The target is a secreted protein from Actinomycetes.

Target sequence: MTVFAALGTAVASTAAPALADGDNSIKVTGVGPENVGVDYTCASNAGVVAIKALAGAPDADRPSASGAQSPVTCDGSPQSDVVVLTGAKLAKGQQVQVRVALVTGDDTVVSGYANVYTLG

Starting nanobody (VHH), numbered sequentially along the chain: EVQLVESGGGLVQPGRSLTLSCAASGFTLSNPEVGWYRQAPGKQRELVAAIIAGQTNYADSVKGRFTISRDNAKNSIYLQMNSLRPEDTALYYCAAFFFSTEHLYWGQGTQVTVSS

A model of the two together, with the target as the first chain:
């Protein structure tokens, strides 16, 4: 199934991996020039306060763009959100390493997802 | 100092199996994202498999054929590659990413060549 980003550059995503039966999961659903779309689930008691997203060149030692989205909805139900990135703008045709994570208030990762995309 | 050293690559016939190993030093495996990436000549580098917060994810092209694992006691990460195909030919990299510092570390890579 293909999911499109809203900002005029479509990024096809492949079929999502099956979500774990645990209370916490996240995956990327789309990548745009300045944002990352995600689907997630988190438990109310997991301590999750934000979604972090990081993007950059796959061979770079550090991301070139990052963002965080709060508040999050952690009631165990499936959720969708968009994380706005700040930093270097991602370009059409660019190969991008993207990471997303559900994080606690002291940046402990509760669940994460990573992949390499080409912006369409 | 964080170091990752891959081994186990080689030339194999299609349909055969190969196990890649990655010896890690300078950190404990349980803290970072760990994984395997590959890059064929002229192609984009792609994720093959990763362990993030105790969960595994795989590229669609390798699901059911490749298995990532780690042995924390040996500080090692493995990639079991079964039913190898010519399109799996690539330089395979072990990688570790630390969310706290937002820093990615790579090994030097080990070459896997699948041809008859």
């Amino acid at each position: 199934m293909t999911v499109f980003a809203a900002l005029g550059t479509a990024v096809a995503s492949t079929a999502a991996p099956a979500l774990a039966d645990g209370d916490n999961s996240i995956k990327v659903t789309g990548v745009g020039p300045e944002n990352v779309g995600v689907d997630y689930t988190c438990a109310s008691n997991a301590g999750v306060v934000a979604i972090k997203a990081l993007a950059g060149a796959p061979d770079a030692d550090r991301p070139s763009a990052s963002g965080a989205q709060s508040p999050v909805t952690c009631d165990g139900s499936p959720q969708s959100d968009v994380v706005v990135l700040t930093g270097a703008k991602l370009a059409k045709g660019q190969q991008v390493q993207v990471r997303v994570a559900l994080v606690t208030g002291d940046d402990t990762v509760v669940s994460g997802y990573a992949n390499v995309y080409t912006l369409g | 100092e964080v170091q990752l050293v891959e081994s186990g690559g080689g030339l194999v016939q299609p349909g055969r199996s190969l196990t890649l190993s990655c010896a890690a030093s300078g950190f404990t495996l349980s803290n970072p994202e760990v994984g395997w990436y590959r890059q064929a000549p002229g192609k984009q580098r792609e994720l093959v498999a990763a362990i993030i917060a105790g969960q595994t994810n795989y590229a669609d092209s390798v699901k059911g054929r490749f298995t990532i694992s780690r042995d924390n006691a040996k500080n090692s990460i493995y990639l079991q590659m079964n039913s190898l195909r010519p399109e799996d030919t690539a330089l395979y990299y072990c990688a570790a990413f630390f969310f706290s510092t937002e820093h990615l570390y790579w090994g030097q890579g080990t070459q896997v060549t699948v041809s008859s």

All structures and binding effects described here are computed, not measured.

## Candidate 1: N57M

With N57M in the binder's CDR2, predicted binding is essentially unchanged. The asparagine only grazes target Y113 and A114, whereas methionine rests against Y113. A flexible nonpolar chain is a reasonable partner for an aromatic ring, but the added contact brings no clear benefit, and the edit is not kept.

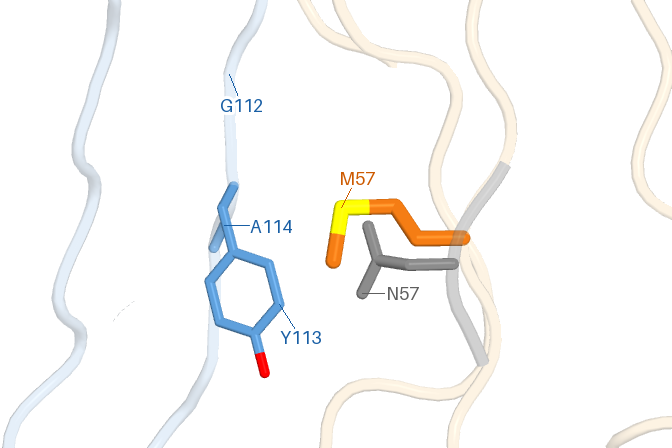
N57M near target G112, Y113 and A114, with the old side chain in gray, the new one in orange and target residues in blue. Only one of the repeated predictions is pictured each time, with dashes for its possible hydrogen bonds; some don't hold up in repeat predictions, and the text doesn't count them.

## Candidate 2: I52Q

Predicted affinity decreases with I52Q, also in CDR2. Isoleucine lies against the target strand formed by G112, Y113 and A114. Glutamine keeps G112 and reaches target V109, but leaves Y113 and A114. Because glycine has no side chain, it exposes a flat stretch of strand, which a branched nonpolar residue probably covers better than a polar amide does. New contacts from binder A53, Q55 and F99 do not compensate, and I52 stays.

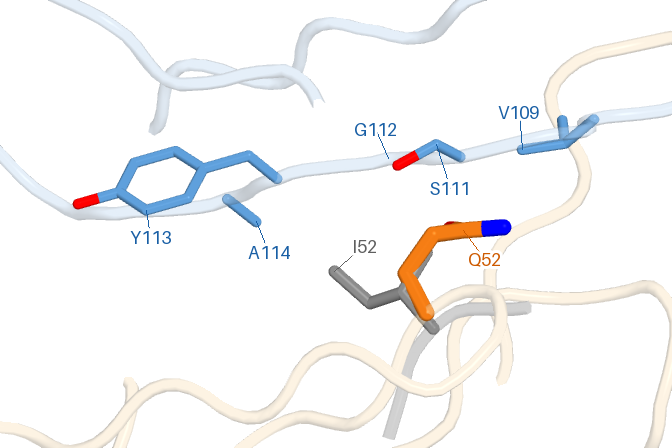
I52Q beside target V109, S111, G112, Y113 and A114.

## Candidate 3: E102W/H103K

The CDR3 pair E102W/H103K is predicted to destabilize the complex greatly. Tryptophan retains the glutamate's contacts with target L54 and P63 and extends to K52 and S66, while lysine gives up most of the histidine's contact with target D61.

The binder also shifts on the target. Its T101 loses a backbone hydrogen bond to target R62, its L104 no longer packs against D61, and its I52 leaves A114. The bulky ring, the added positive charge or both could be responsible, and neither edit is kept.

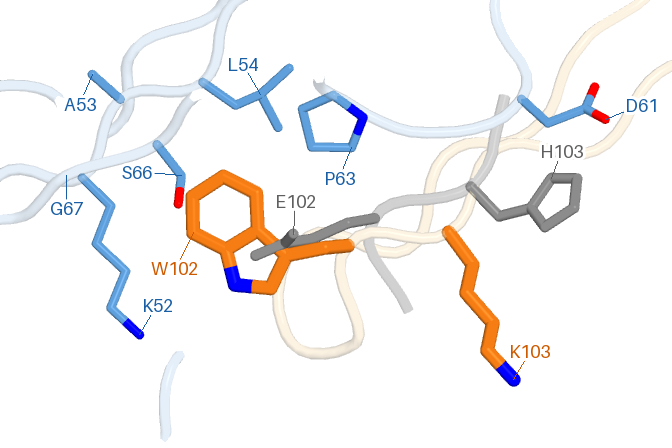
E102W/H103K with target residues including K52, L54, D61, P63 and S66.

## Candidate 4: F97L/T101I

Predicted binding is weaker with F97L/T101I in CDR3. Leucine touches the same target residues as phenylalanine, L54 and R99, but has less surface and no aromatic face to offer the arginine. At binder position 101, the backbone hydrogen bond to target R62 gives way to a glancing contact. A side chain can thus affect what its backbone does, perhaps by altering the loop's shape. The two effects cannot be separated, and both edits are dropped.

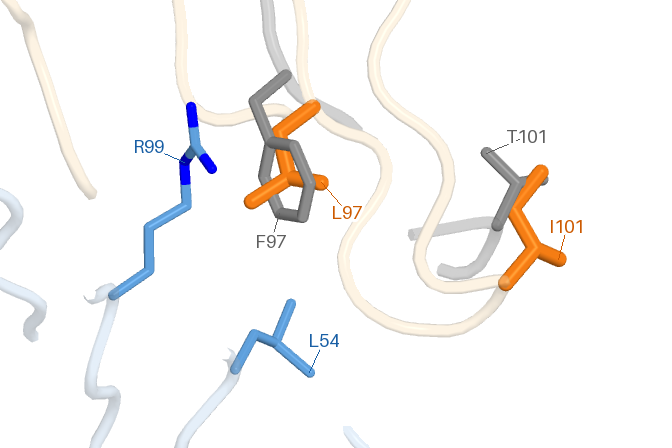
F97L/T101I with target L54 and R99.

## Candidate 5: E33Y

E33Y in CDR1 reduces predicted binding. The glutamate lies against target R99 and forms a salt bridge with it. Tyrosine still touches R99 and adds target A114, while binder A53 and F99 gain contacts with target S111 and V100, respectively. A neutral ring cannot replace the charge pairing, however, which suggests that the salt bridge is worth more than the extra packing. E33 is retained.

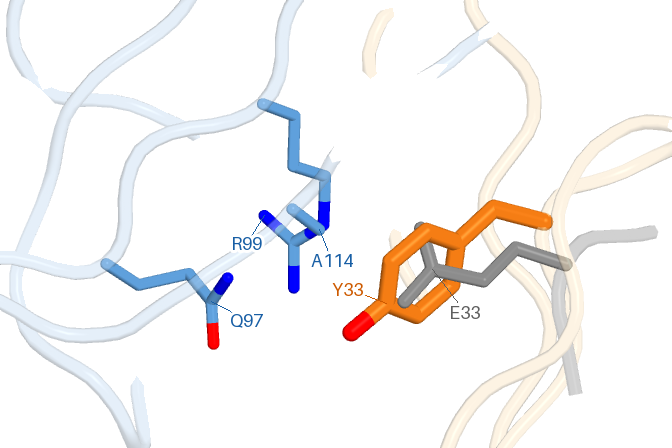
E33Y next to target Q97, R99 and A114.

## Candidate 6: F99D

Predicted affinity decreases sharply with F99D in CDR3. The phenylalanine sits on a patch made of target L54, A101, V109 and R99, largely nonpolar apart from the arginine's tip. The aspartate variant cannot be placed reliably on the target, so its contacts are unknown. A short, charged side chain would probably leave the patch uncovered and be costly to strip of water, even with an arginine nearby. The edit is discarded.

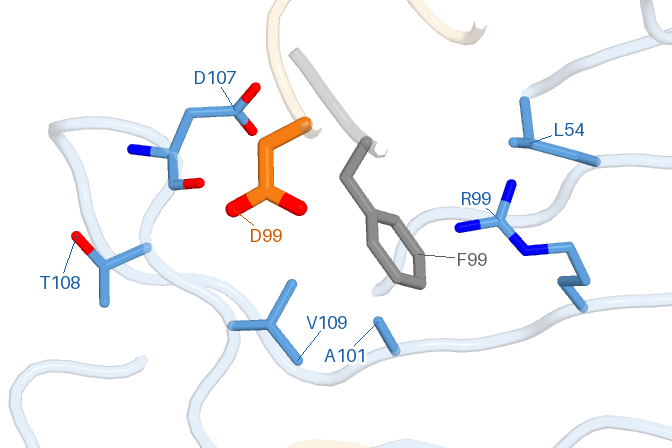
F99D with target residues including L54, R99, A101 and V109.

## Candidate 7: Q55T

Q55T in CDR2 leaves predicted binding about the same. Glutamine forms hydrogen bonds with target S111 and the backbone of N24. The shorter threonine loses these and merely brushes target G112, while binder A53 comes against S111. Such hydrogen bonds may be worth little when water can satisfy the same groups. The starting sequence remains the best design so far.

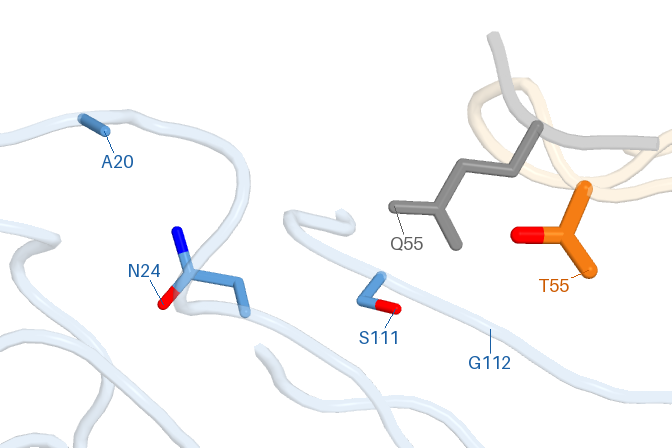
Q55T near target A20, N24, S111 and G112.

## Candidate 8: L104T

Predicted binding is improved by L104T in CDR3. Leucine and threonine both lie against target D61 and form a backbone-to-backbone hydrogen bond with it, so the contacts do not explain the gain. One possibility is that a small polar side chain suits this acidic target loop better. Another is that threonine's preference for an extended backbone supports the hydrogen bond. L104T is carried forward.

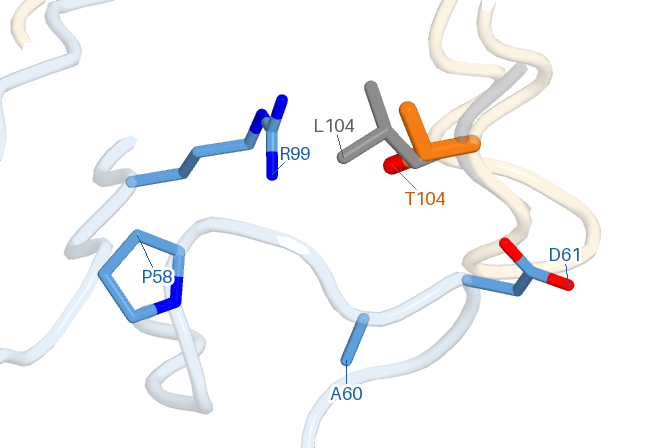
L104T among target P58, A60, D61 and R99.

## Candidate 9: F99W/H103L

Adding F99W/H103L in CDR3 increases predicted affinity. Tryptophan keeps the phenylalanine's contacts with target L54, R99, A101 and V109 and also reaches K52. At binder position 103, the contact moves from target D61 to R62, whose long aliphatic stem can accommodate a leucine. Binder E33 loses its packing against target R99 but keeps the salt bridge.

Fuller coverage of the nonpolar patch is a plausible reason for the gain, although neither edit can be credited alone. Both join L104T in the best design so far.

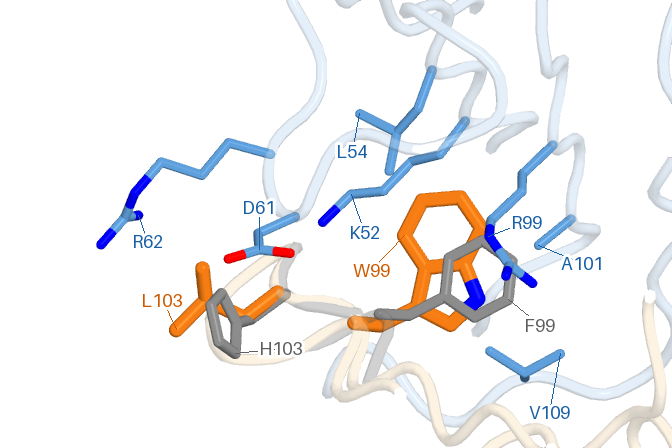
F99W/H103L with target K52, L54, D61, R62, R99, A101 and V109.

## Candidate 10: Q55R

Predicted affinity holds roughly steady with Q55R in CDR2. Arginine preserves the hydrogen bond to the backbone of target N24 but not the one to S111. A long, charged residue makes as little difference as the short threonine did, which points to a tolerant position. Q55 stays.

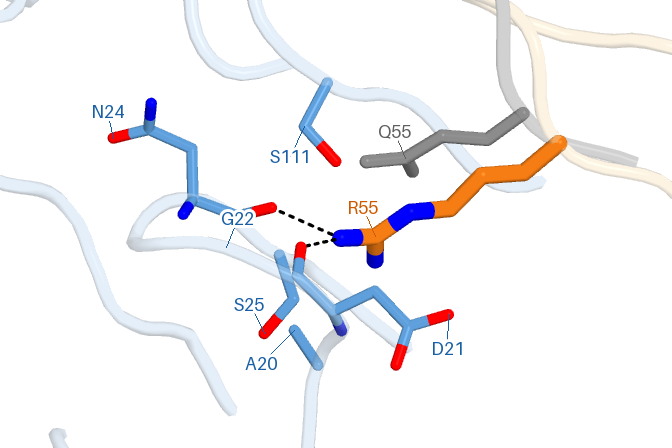
Q55R near target residues including D21, N24, S25 and S111.

## Candidate 11: E102L

E102L in CDR3 has no appreciable effect on predicted binding. Leucine meets target L54 and P63 just as glutamate does. These partners are nonpolar, so the glutamate probably contributes through its carbon chain, and its negative charge appears dispensable. The edit is not adopted.

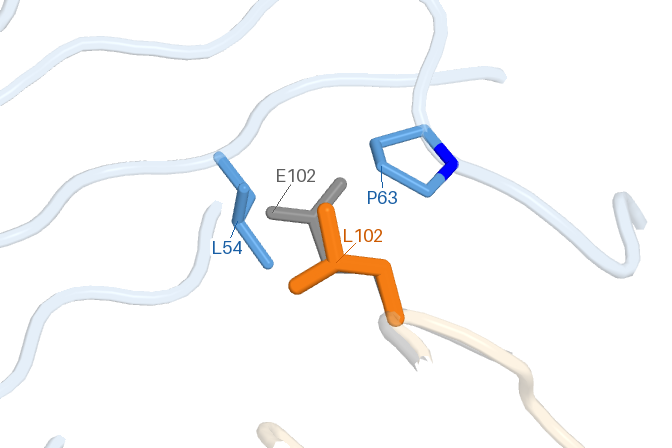
E102L beside target L54 and P63.

## Candidate 12: N57W/F97Q

Predicted binding is far weaker with N57W/F97Q, which spans CDR2 and CDR3. In the best design so far, N57 lies against target Y113 and forms a hydrogen bond with the backbone of A114, while binder F97 covers target L54 and R99. No dependable binding arrangement emerges for the variant.

Binder position 57 accepted methionine earlier, and both candidates that replace F97 fare poorly, so the loss of that ring is a suspect. Yet F97 has not been changed alone, and tryptophan could be too large for position 57. Neither edit is kept.

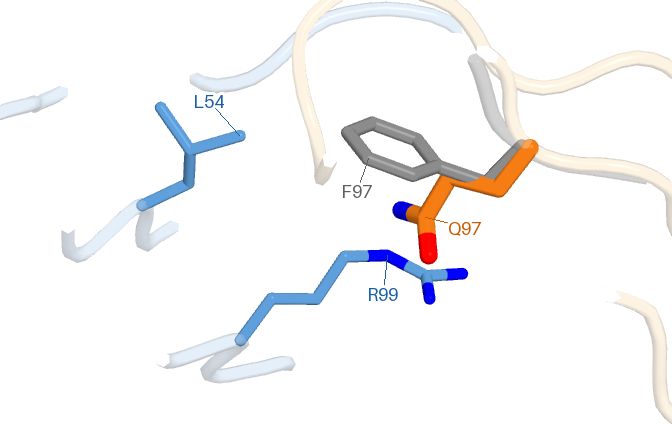
F97Q near target L54 and R99, with the variant laid onto the earlier design's pose.

## Candidate 13: I52V

The CDR2 edit I52V is predicted to destabilize the complex. Valine still touches target G112 and Y113, but being a carbon shorter it may fit the strand less snugly. Binder Q55 also loses its hydrogen bonds to target N24 and S111, though Q55T suggests that this alone costs little. Isoleucine is retained.

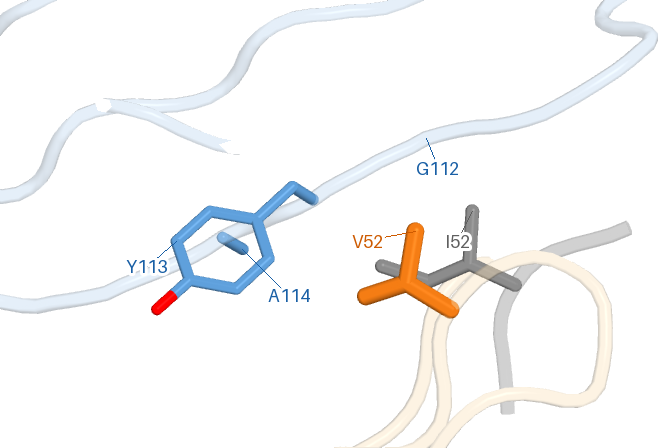
I52V against target G112, Y113 and A114.

## Candidate 14: T56A

With T56A in CDR2, predicted binding is effectively unchanged. Neither residue makes lasting contact with the target. The neighbours do respond: binder Q55 loses its hydrogen bonds to target N24 and S111, and binder N57 no longer packs against Y113. These contacts therefore seem to be secondary. The edit is not carried forward.

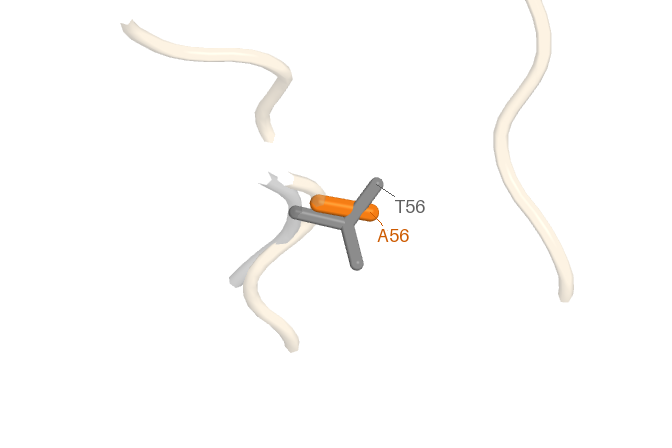
T56A, with no target residue close enough to be drawn.

## Candidate 15: E102R

E102R in CDR3 decreases predicted affinity. Arginine maintains the contacts with target L54 and P63 and adds a hydrogen bond to S66, while the backbone of binder T101 gains one to target R62. The contacts alone thus do not account for the loss. Since neutral leucine is tolerated here, a likely cause is the positive charge, brought toward a target surface bearing K52, R62 and R99. E102 stays.

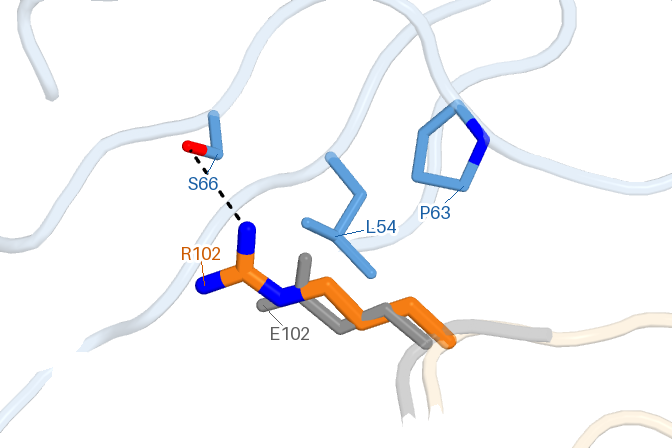
E102R with target L54, P63 and S66.

## Candidate 16: Q55S

Predicted binding stays at about the same level with Q55S in CDR2. Serine gives up the hydrogen bonds to target N24 and S111 and finds no consistent partner, while binder L103 gains a contact with target D61. As with threonine and arginine, the side chain at this position seems to matter little, and the edit is set aside.

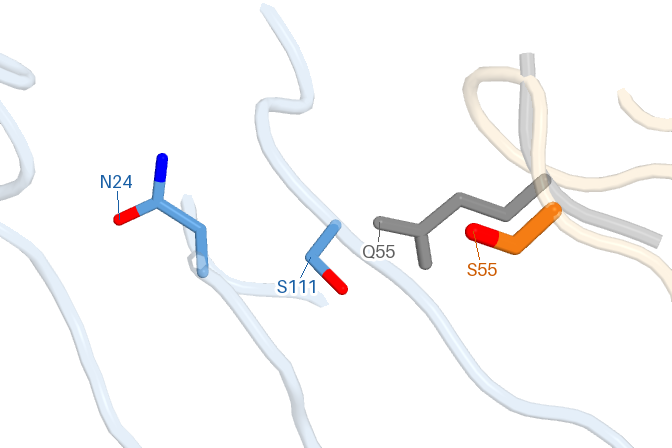
Q55S near target N24 and S111.

## Candidate 17: I52V/L103H

Predicted binding is reduced by I52V/L103H, which shortens the CDR2 residue and restores the original histidine in CDR3. Valine touches target A114 as well as G112 and Y113, and histidine contacts target D61 in place of R62. Binder A53 gains a contact with target S111, and binder T101 a backbone hydrogen bond to R62. Because I52V alone already weakens predicted binding, this result does not establish whether leucine or histidine is preferable at position 103. Neither edit is kept.

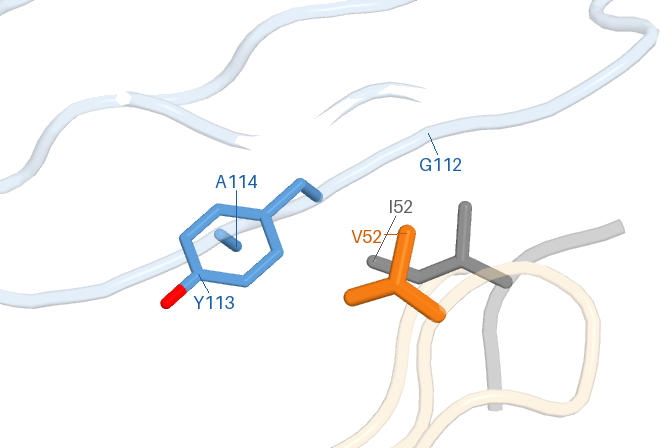
I52V with target G112, Y113 and A114.

## What the predictions favor

The best design overall is candidate 9, which carries F99W/H103L/L104T. Its predicted binding is far stronger than that of the starting nanobody, and its interface is modelled with confidence.

Final sequence: EVQLVESGGGLVQPGRSLTLSCAASGFTLSNPEVGWYRQAPGKQRELVAAIIAGQTNYADSVKGRFTISRDNAKNSIYLQMNSLRPEDTALYYCAAFFWSTELTYWGQGTQVTVSS

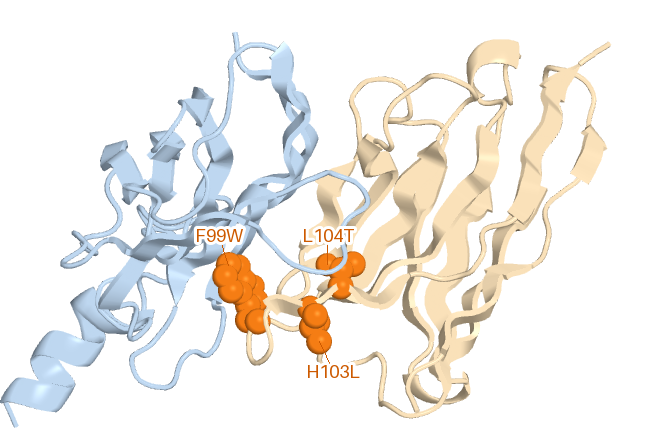
The whole final complex, with the target in pale blue, the binder in pale orange and the side chains that differ from the start as orange spheres.

The predictions favor a binder that covers the target's patch of L54, R99, A101 and V109 with aromatic side chains. That means a large ring at binder position 99, tryptophan in the best design, and probably phenylalanine at 97. Beside them, glutamate is favored at binder position 33 to pair with target R99, and isoleucine at 52 to cover target G112 and Y113.

Along the target loop from D59 to P63, threonine is favored over leucine at binder position 104, whose backbone bonds to D61. Leucine at 103 is part of the best combination, though its own contribution is unresolved, and 102 accepts glutamate or leucine. Binder framework residues Y37, Q44, R45 and W106 also contact the target but are untested. Binder positions 55 and 56 tolerate the edits tried, and 57 tolerates methionine.

The predictions argue against aspartate at binder position 99, giving up the salt bridge at 33, and a smaller or polar residue at 52. They also disfavor arginine at 102 and the combination of added bulk and positive charge at 102 and 103. Extra contacts at the edge of the site are a poor guide to predicted affinity, which appears to depend more on nonpolar fit and compatible charge.